A leucine on the last helix of the target, a response regulator from Dyadobacter sp., offers a binder a hydrophobic foothold beside a charged lysine and glutamate. The binder here is a nanobody, and residues are numbered sequentially along each chain. All structures and binding effects described are computed predictions, not laboratory measurements.

Target sequence: MEKTTICMLIDDDDDEHEIFREALSQTLLPVRCLFAFNCPTAIKLISSDEKSIPEFIFMDWNLGGIQGMDCLNQLNRVIPDNCQLIVYSGLISQQTLDELKQYNYHFFQKTGSIKLLAKELKLIFETASA

Starting nanobody: QVQLQESGGGLVQAGGSLRLSCAASAALSDFKFMGWYRQAPGKERAAAAAALEGGLLLAADSVKGRFTISRDNAKNTVYLQMNSLKPEDTAVYYCAALSIFGDEDPYWGQGTQVTVSS

Modelled complex:
């Protein structure tokens, strides 16, 4: 029986939500994705519904002028151990990459290609559900 | 264009270990994703483990804690360390890689047989 993957995208840009939806559609996998514009909403969604606990959280680094590290730390305190928390963003500095590594956070760079994003998500979710 | 060459397969008793190697003809930094897939007899090919850019390592639930993926950038090689092997791990193991350069299909190796006897 094929398992439905639950994921979340946290991004303050409505266009980024639509890009992610289209990429997920192209994977042809049974994926349920939650969308949040900000960290407080994401935390509320995770905390309020056991059926909404994602296996993967993709979070944009620049959430409305707030540094993403505070959001990452808040999320890390409320997610289960088996949830992968991934910074999913465009170009960031080497200093930011080093900071993410220091705190054991993962980074995945946006490419601007819906097709490539779909391939990447398919590979990630297929690996997780195998 | 890119060549992936697997090695390290073989016959092993249950509880044993093997290390698979996948040598790439290009720098590992050229790939957003490199991973290992396996195809057991009569089954569809399934992901076993993956290494993504940014340090993310994934393993399928069925092998989590037993299989570890790693990289040697100097040798352009990705490894799959397989410990505590079980008969159900018997499969042909394939290396796959996805380029950072956009719409290309994944590159695949030829496969290496792993057989775990009870």
């Amino acid at each position: 029986m094929e398992k439905t993957t639950i994921c979340m995208l946290i991004d303050d840009d409505d266009d980024e939500h639509e890009i992610f939806r289209e990429a997920l559609s192209q994977t042809l996998l049974p994926v349920r994705c939650l969308f949040a514009f900000n960290c407080p909403t994401a935390i509320k969604l995770i905390s309020s519904d056991e059926k909404s606990i994602p296996e993967f959280i993709f979070m944009d680094w620049n959430l409305g002028g707030i540094q993403g590290m505070d959001c990452l730390n808040q999320l890390n305190r409320v997610i289960p151990d088996n949830c992968q928390l991934i910074v999913y963003s465009g170009l960031i500095s080497q200093q930011t990459l080093d900071e993410l590594k220091q705190y054991n956070y993962h980074f995945f760079q946006k490419t601007g290609s819906i097709k490539l994003l779909a391939k990447e998500l398919k590979l990630i979710f297929e690996t997780a559900s195998a | 264009q890119v060549q992936l060459q697997e090695s390290g397969g073989g016959l092993v008793q249950a509880g044993g270990s093997l290390r698979l190697s996948c040598a790439a003809s290009a720098a590992l930094s050229d790939f957003k994703f490199m991973g290992w897939y396996r195809q057991a007899p009569g089954k569809e090919r399934a992901a076993a483990a993956a290494a993504l850019e940014g340090g993310l390592l994934l393993a399928a639930d069925s092998v989590k804690g037993r299989f570890t993926i790693s990289r040697d950038n100097a040798k352009n090689t990705v490894y799959l360390q397989m410990n505590s092997l079980k008969p159900e791990d018997t499969a042909v193991y394939y290396c796959a890689a996805l380029s950072i350069f956009g719409d290309e299909d994944p590159y695949w190796g030829q496969g290496t047989q792993v057989t775990v006897s009870s």

At the start, nanobody Phe33 and Tyr37 rest on that leucine, Leu123, while nanobody Lys32 and Asp105 form salt bridges with target Glu120 and Lys119, respectively. Leucines in the CDR2 loop cover the target's neighbouring strands and part of the helix.

## Candidate 1

What does Phe33Tyr + Ala50Asp do to the starting design?

Result: It is predicted to bind much more weakly. Phe33 in CDR1 lay against target Leu123, and Ala50 in CDR2 grazed target Thr127. The variant has no reliable pose, perhaps because a hydroxyl and a carboxylate are costly to bury against this largely nonpolar surface.

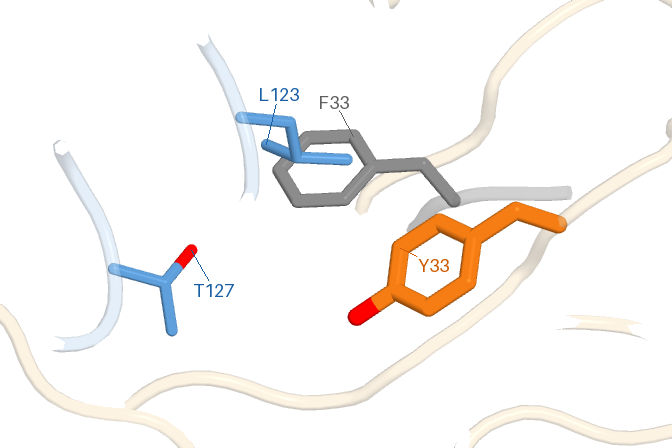
Phe33Tyr near target Leu123 and Thr127, with the old side chain gray, the new one orange and target residues blue. Throughout, dashed lines are the polar contacts of just the one model drawn; the description keeps to bonds found in a majority of the models.

## Candidate 2

How does the starting design respond to Leu52Ser + Leu58Ala + Asp103Thr?

Result: Predicted binding is far weaker. The two CDR2 leucines covered target Phe56, Phe108, Ile124 and Thr127, while Asp103 in CDR3 had no steady partner. Shorter side chains probably leave that patch uncovered, though the new contacts cannot be modelled with confidence.

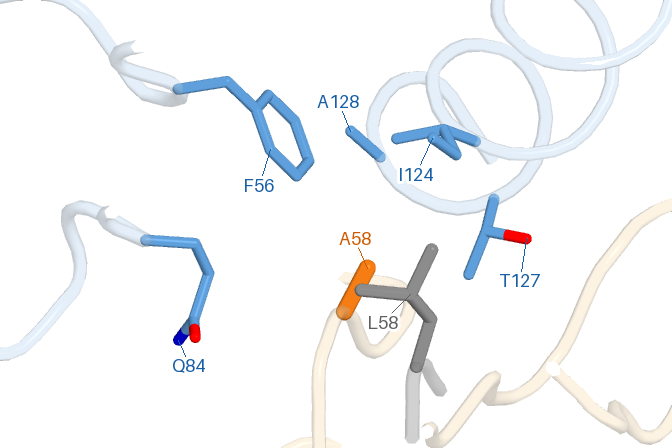
Leu58Ala beside target Phe56, Ile124 and Thr127.

## Candidate 3

What follows from the hydrophobic swaps Phe33Val + Leu56Phe + Leu98Phe?

Result: This candidate is predicted to bind more weakly than the start. Phe33 met target Leu123, Leu56 met target Ile86 and His106, and Leu98 in CDR3 met target Lys119. No dependable complex emerges, which suggests that shape matters as well as hydrophobicity.

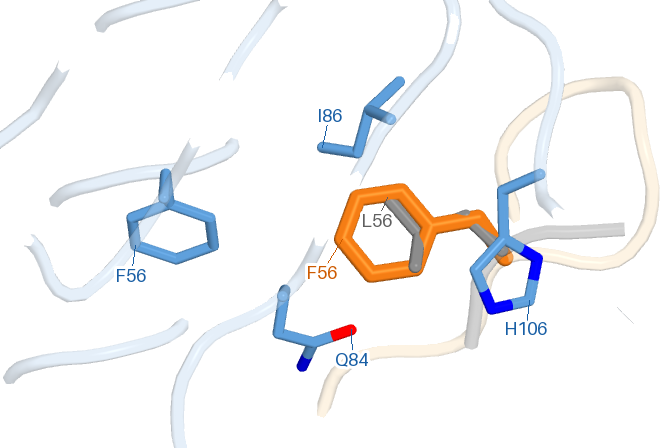
Leu56Phe among target Gln84, Ile86 and His106.

## Candidate 4

How does Gly54Met + Ser99Leu compare with the start?

Result: Much weaker binding is expected. Gly54 in CDR2 skimmed target His106 and Phe107, and Ser99 in CDR3 made no lasting contact. Added bulk might disturb the loops, but the variant's placement is uncertain and the contacts do not explain the loss.

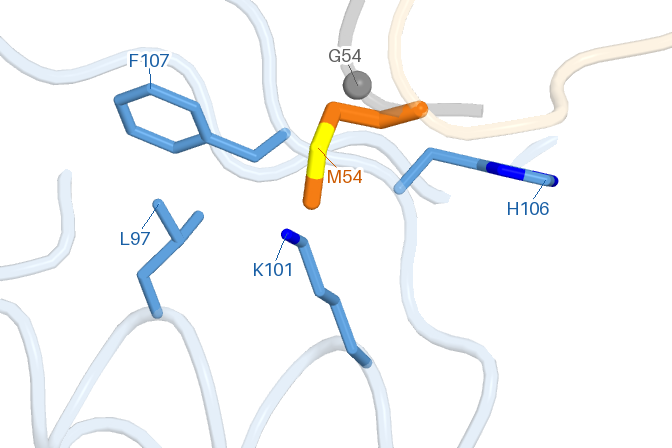
Gly54Met near target His106 and Phe107.

## Candidate 5

What happens with Lys32Glu + Leu58Phe + Leu98Tyr?

Result: Modelled binding is weaker than at the start. Lys32 in CDR1 paired with target Glu120 and hydrogen-bonded to the backbone of target Gln109. A glutamate there would probably repel Glu120. With no trustworthy pose, that effect cannot be separated from those of the two new rings.

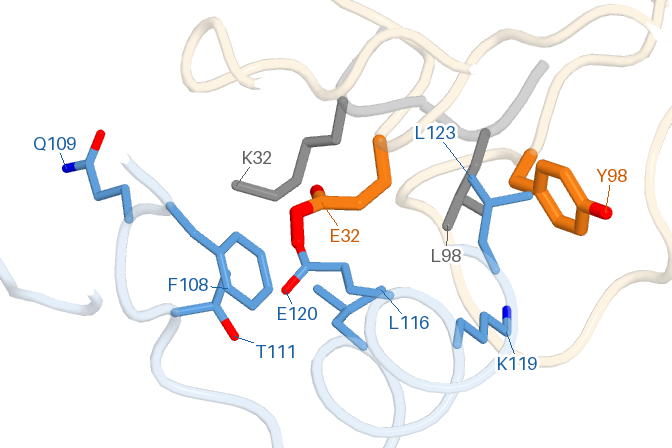
Lys32Glu + Leu98Tyr with target Gln109, Lys119 and Glu120.

## Candidate 6

Where does Gly54Asn + Leu58Lys + Gly102Arg take the starting design?

Result: It is predicted to bind more tightly and becomes the best design so far. Where glycine made only light contact, Asn54 hydrogen-bonds to target His106 and the backbone of target Tyr105. Lys58 gives up the leucine's packing and just brushes target Thr127. In CDR3, position 102 trades faint contact with target Leu116 and Lys119 for faint contact with Lys110, Thr111 and Gly112.

The pose also shifts. Nanobody Phe33 reaches target Ile124, framework Tyr37 bonds to the backbone of target Leu123, and framework Arg45 pairs with target Glu126, while nanobody residues 32, 52 and 53 lose some packing. The new contacts may outweigh the lost ones, but no single mutation can be credited.

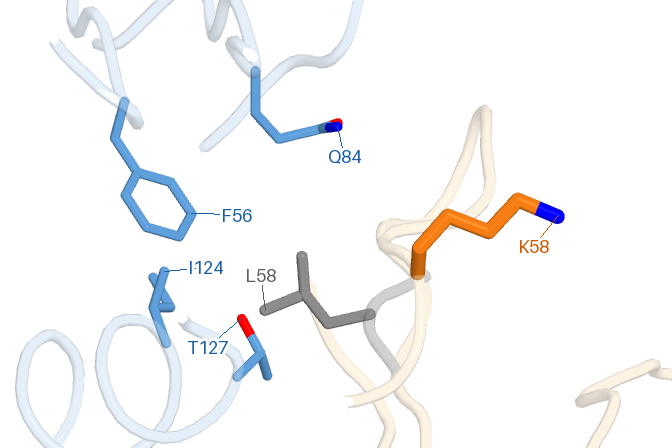
Leu58Lys with target Phe56, Gln84, Ile124 and Thr127.

## Candidate 7

What does Leu52Asn + Ala59Thr, both in CDR2, do to candidate 6?

Result: The nanobody is predicted to bind far more weakly. Leu52 sat on target Ile86, His106 and Phe108, whereas Ala59 hardly reached target Thr127. The variant finds no convincing pose, plausibly because a polar amide suits that hydrophobic strand surface poorly.

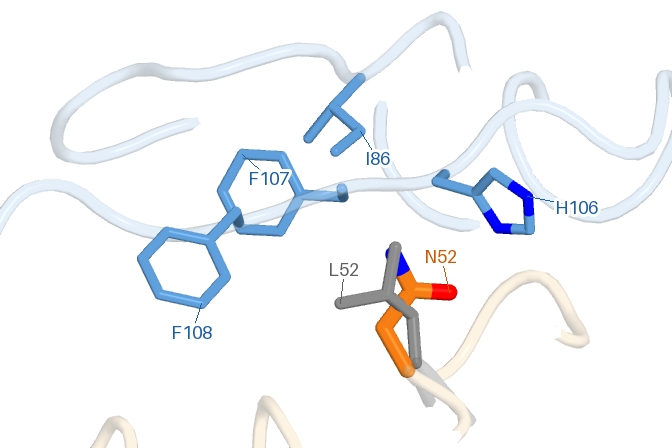
Leu52Asn overlaid on the earlier pose, near target Ile86, His106 and Phe108.

## Candidate 8

How does Leu57Tyr + Lys58Thr + Arg102His fare?

Result: Computed binding falls well below that of candidate 6. Leu57 in CDR2 leaned on target Gln84, and the other two residues touched the target only lightly. Two positive charges are removed, but these sparse contacts and an unresolved pose leave the cause open.

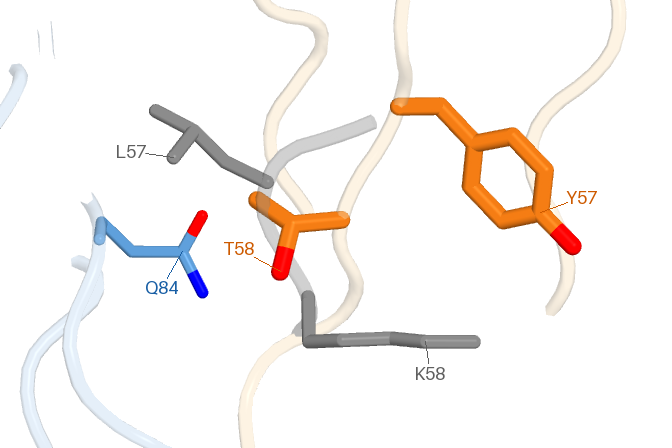
Leu57Tyr + Lys58Thr placed on the earlier pose, beside target Gln84.

## Candidate 9

What is the effect of Phe33Trp + Gly55Pro + Pro106Ser?

Result: A large loss of binding is predicted against candidate 6. Phe33 covered target Leu123 and Ile124, Pro106 in CDR3 covered target Lys119 and Leu123, and Gly55 had no regular partner. The new geometry is uncertain. Tryptophan may crowd the helix, and adding or removing proline may reshape the loops.

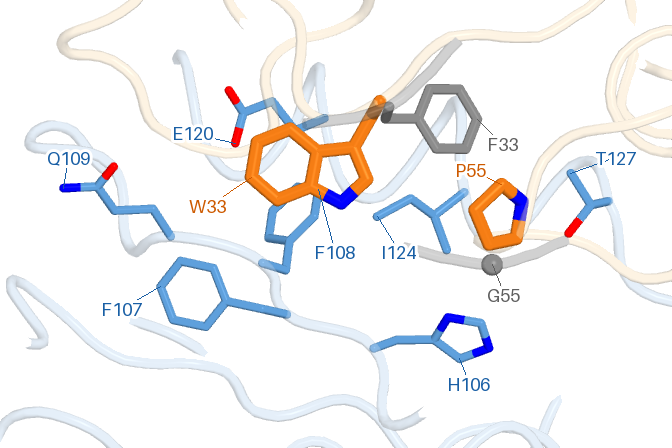
Phe33Trp + Gly55Pro on the earlier pose, with target His106, Phe108 and Ile124.

## Candidate 10

What comes of two aromatic rings in CDR2, Leu52Phe + Leu56Phe?

Result: Predicted binding is essentially unchanged, so candidate 6 stays. Phe52 keeps the leucine's partners, target Ile86, His106 and Phe108, and adds Gln84. Nanobody Phe56 settles against target Gln84 and His106, which leucine only grazed, and nanobody Asp103 gains contact with target Leu116. The strands seem to accept larger hydrophobic groups without rewarding them.

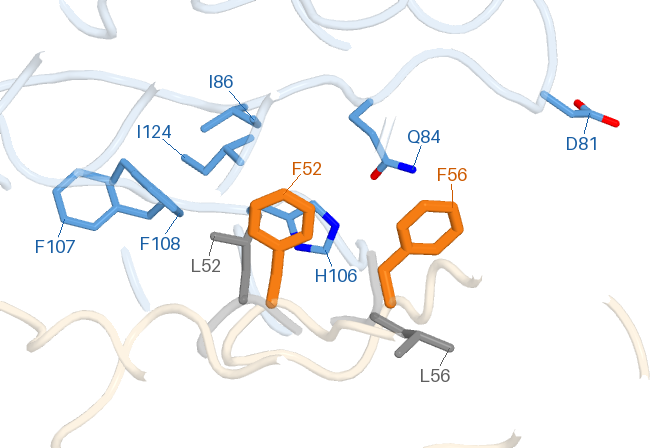
Leu52Phe + Leu56Phe against target Gln84, Ile86, His106 and Phe108.

## Candidate 11

How does candidate 6 respond to Glu53Asp + Asp103Gln + Asp105His?

Result: It is expected to bind much more weakly. Glu53 in CDR2 and Asp105 in CDR3 formed salt bridges with target Lys101 and Lys119, while Asp103 made only glancing contacts. No firm pose is found. Shortening one bridging acid and removing the other's charge could break both pairs.

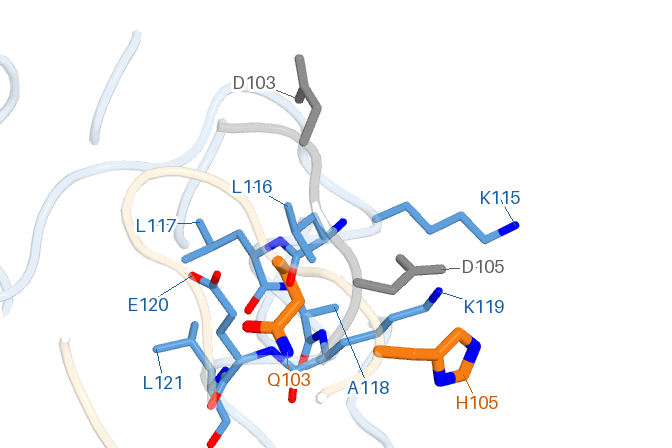
Asp103Gln + Asp105His overlaid on the earlier pose, near target Leu116 and Lys119.

## Candidate 12

What does Phe33Leu + Gly55Ile + Glu104Asp change?

Result: Binding is modelled as far weaker than for candidate 6. Of the three original residues, only Phe33 was well engaged, on target Leu123 and Ile124. Leucine may fill that space less well, or the loop may need a flexible Gly55. There is no reliable structure to decide between these readings.

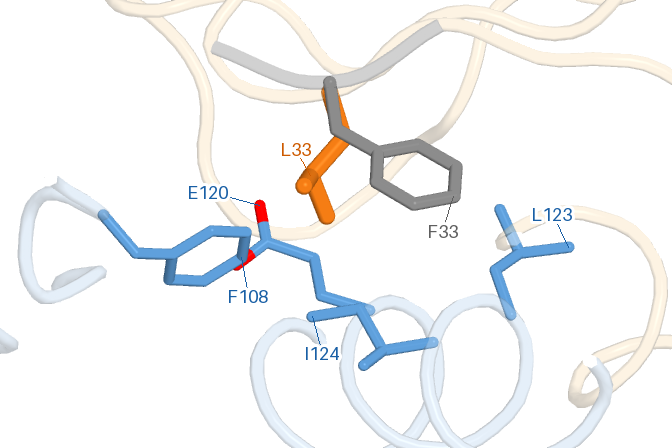
Phe33Leu on the earlier pose, beside target Leu123 and Ile124.

## Candidate 13

How does Lys32Arg + Ile100Gln + Pro106Asn compare with candidate 6?

Result: It is predicted to bind much more weakly. Lys32 engaged target Phe108, Gln109 and Glu120, Pro106 rested on the target helix, and Ile100 in CDR3 skimmed target Gln109. The variant cannot be placed securely. Arginine keeps the charge but may fit poorly, and losing the proline could matter as much.

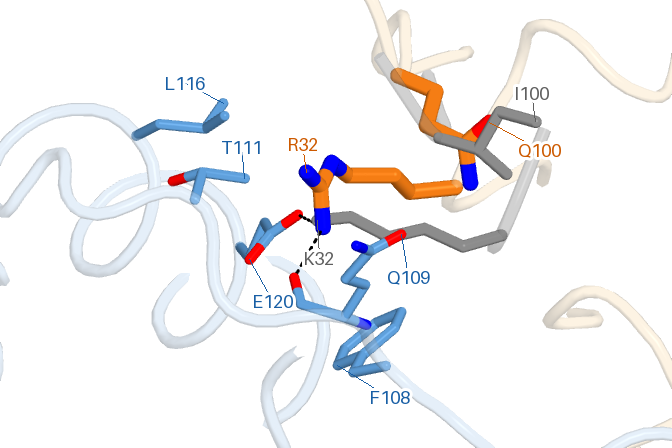
Lys32Arg + Ile100Gln near target Phe108, Gln109 and Glu120.

## Candidate 14

What happens when candidate 6 takes Leu56Lys + Asp105Glu?

Result: Tighter binding is predicted, making this the best design so far. Lys56, like the leucine, only brushes target Gln84, and Glu105 keeps the bridge to target Lys119. Nanobody Arg102 now lies against target Gln109. Meanwhile, nanobody Lys32, Glu53 and Leu98 lose links to target Gln109, Lys101 and Phe108, respectively. Lysine may suit the exposed rim, but the contacts do not clearly explain the gain.

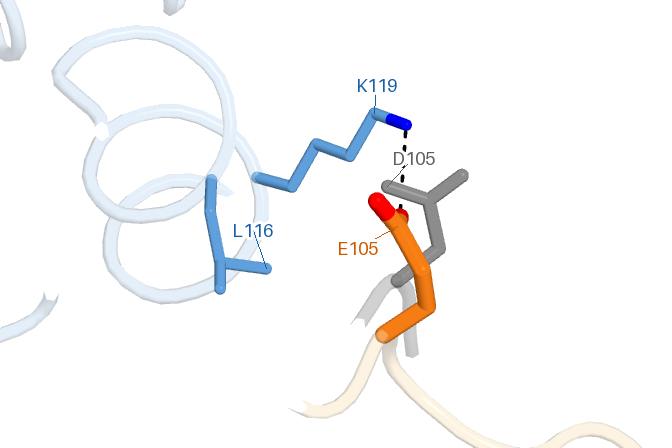
Asp105Glu beside target Leu116 and Lys119.

## Candidate 15

What does Glu53Ile + Leu57Pro + Glu105Asp do to candidate 14?

Result: This version is predicted to bind more tightly, and all three mutations are carried forward. Position 53 still grazes target His106, position 57 has no steady contact before or after, and the restored Asp105 holds the bridge to target Lys119.

Elsewhere, nanobody Lys58 gains a hydrogen bond to the backbone of target Asn82 and packing against target Gln84, while nanobody Arg45 loses its salt bridge. Proline may stiffen CDR2 and orient the adjacent lysine, though its effect is not isolated.

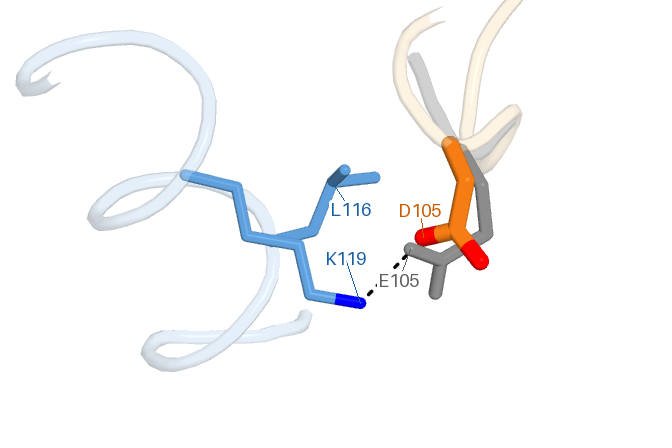
Glu105Asp beside target Leu116 and Lys119.

## Candidate 16

How does candidate 15 fare with Lys56Arg + Leu98Glu + Asp103Tyr?

Result: Predicted binding weakens sharply. Leu98 nestled against target Glu120, Leu123 and Ile124, Asp103 hydrogen-bonded to target Thr111, and Lys56 was peripheral. No credible pose remains. Glu98 would probably bury a charge beside another acid, and tyrosine may forfeit the hydrogen bond.

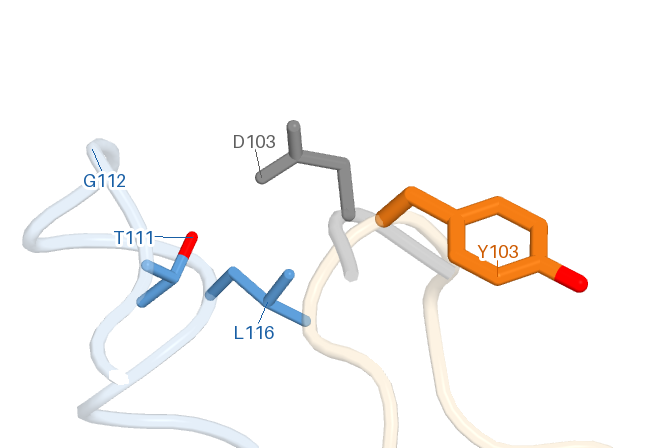
Asp103Tyr placed on the earlier pose, near target Thr111, Gly112 and Leu116.

## Candidate 17

What follows from Lys58Glu + Asp103Phe?

Result: The variant is predicted to bind far more weakly than candidate 15. Lys58 lay along target Phe56 and Gln84 and bonded to the Asn82 backbone. Glutamate cannot donate that hydrogen bond, nor can phenylalanine replace the one from Asp103 to target Thr111. Either loss may contribute, though the variant's pose is uncertain.

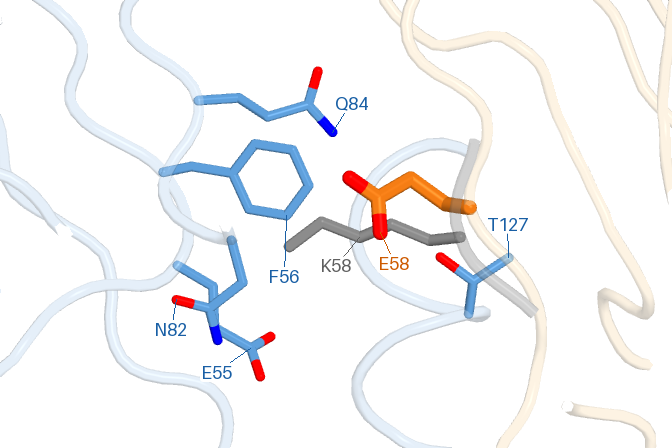
Lys58Glu on the earlier pose, with target Glu55, Phe56, Asn82 and Gln84.

## What does this target want from a binder?

The best design overall is candidate 15, which has a confidently modelled interface and is predicted to bind far more tightly than the start. It carries Glu53Ile + Gly54Asn + Leu56Lys + Leu57Pro + Leu58Lys + Gly102Arg.

Final nanobody: QVQLQESGGGLVQAGGSLRLSCAASAALSDFKFMGWYRQAPGKERAAAAAALINGKPKAADSVKGRFTISRDNAKNTVYLQMNSLKPEDTAVYYCAALSIFRDEDPYWGQGTQVTVSS

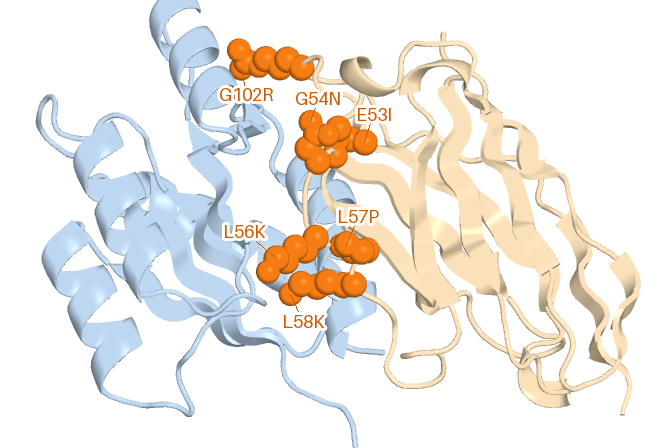
The final complex, with the target pale blue, the binder pale orange and side chains that differ from the start as orange spheres.

The predictions favor a hydrophobic cluster around target Leu123, supplied by nanobody Phe33, Tyr37, Leu98, Pro106 and Trp108. Complementary charges flank it: Lys32 for target Glu120, and either aspartate or glutamate at 105 for target Lys119. Framework Ala47, Ala60 and Asp61 hold the target's C-terminal end.

On the target's strands, the predictions favor leucine or phenylalanine at nanobody position 52, over target Ile86 and Phe108. At the rim they favor polar residues, with Lys58 reaching the backbone of target Asn82, Arg102 lying on target Gln109 and Asp103 bonding to target Thr111.

The warnings are less certain, because mutations always come in groups. Predicted binding weakens in every candidate that replaces nanobody Lys32, Phe33, Gly55, Leu98, Asp103 or Pro106, makes position 52 polar, puts an acid at 58 or removes the acid at 105, so these are the changes to avoid.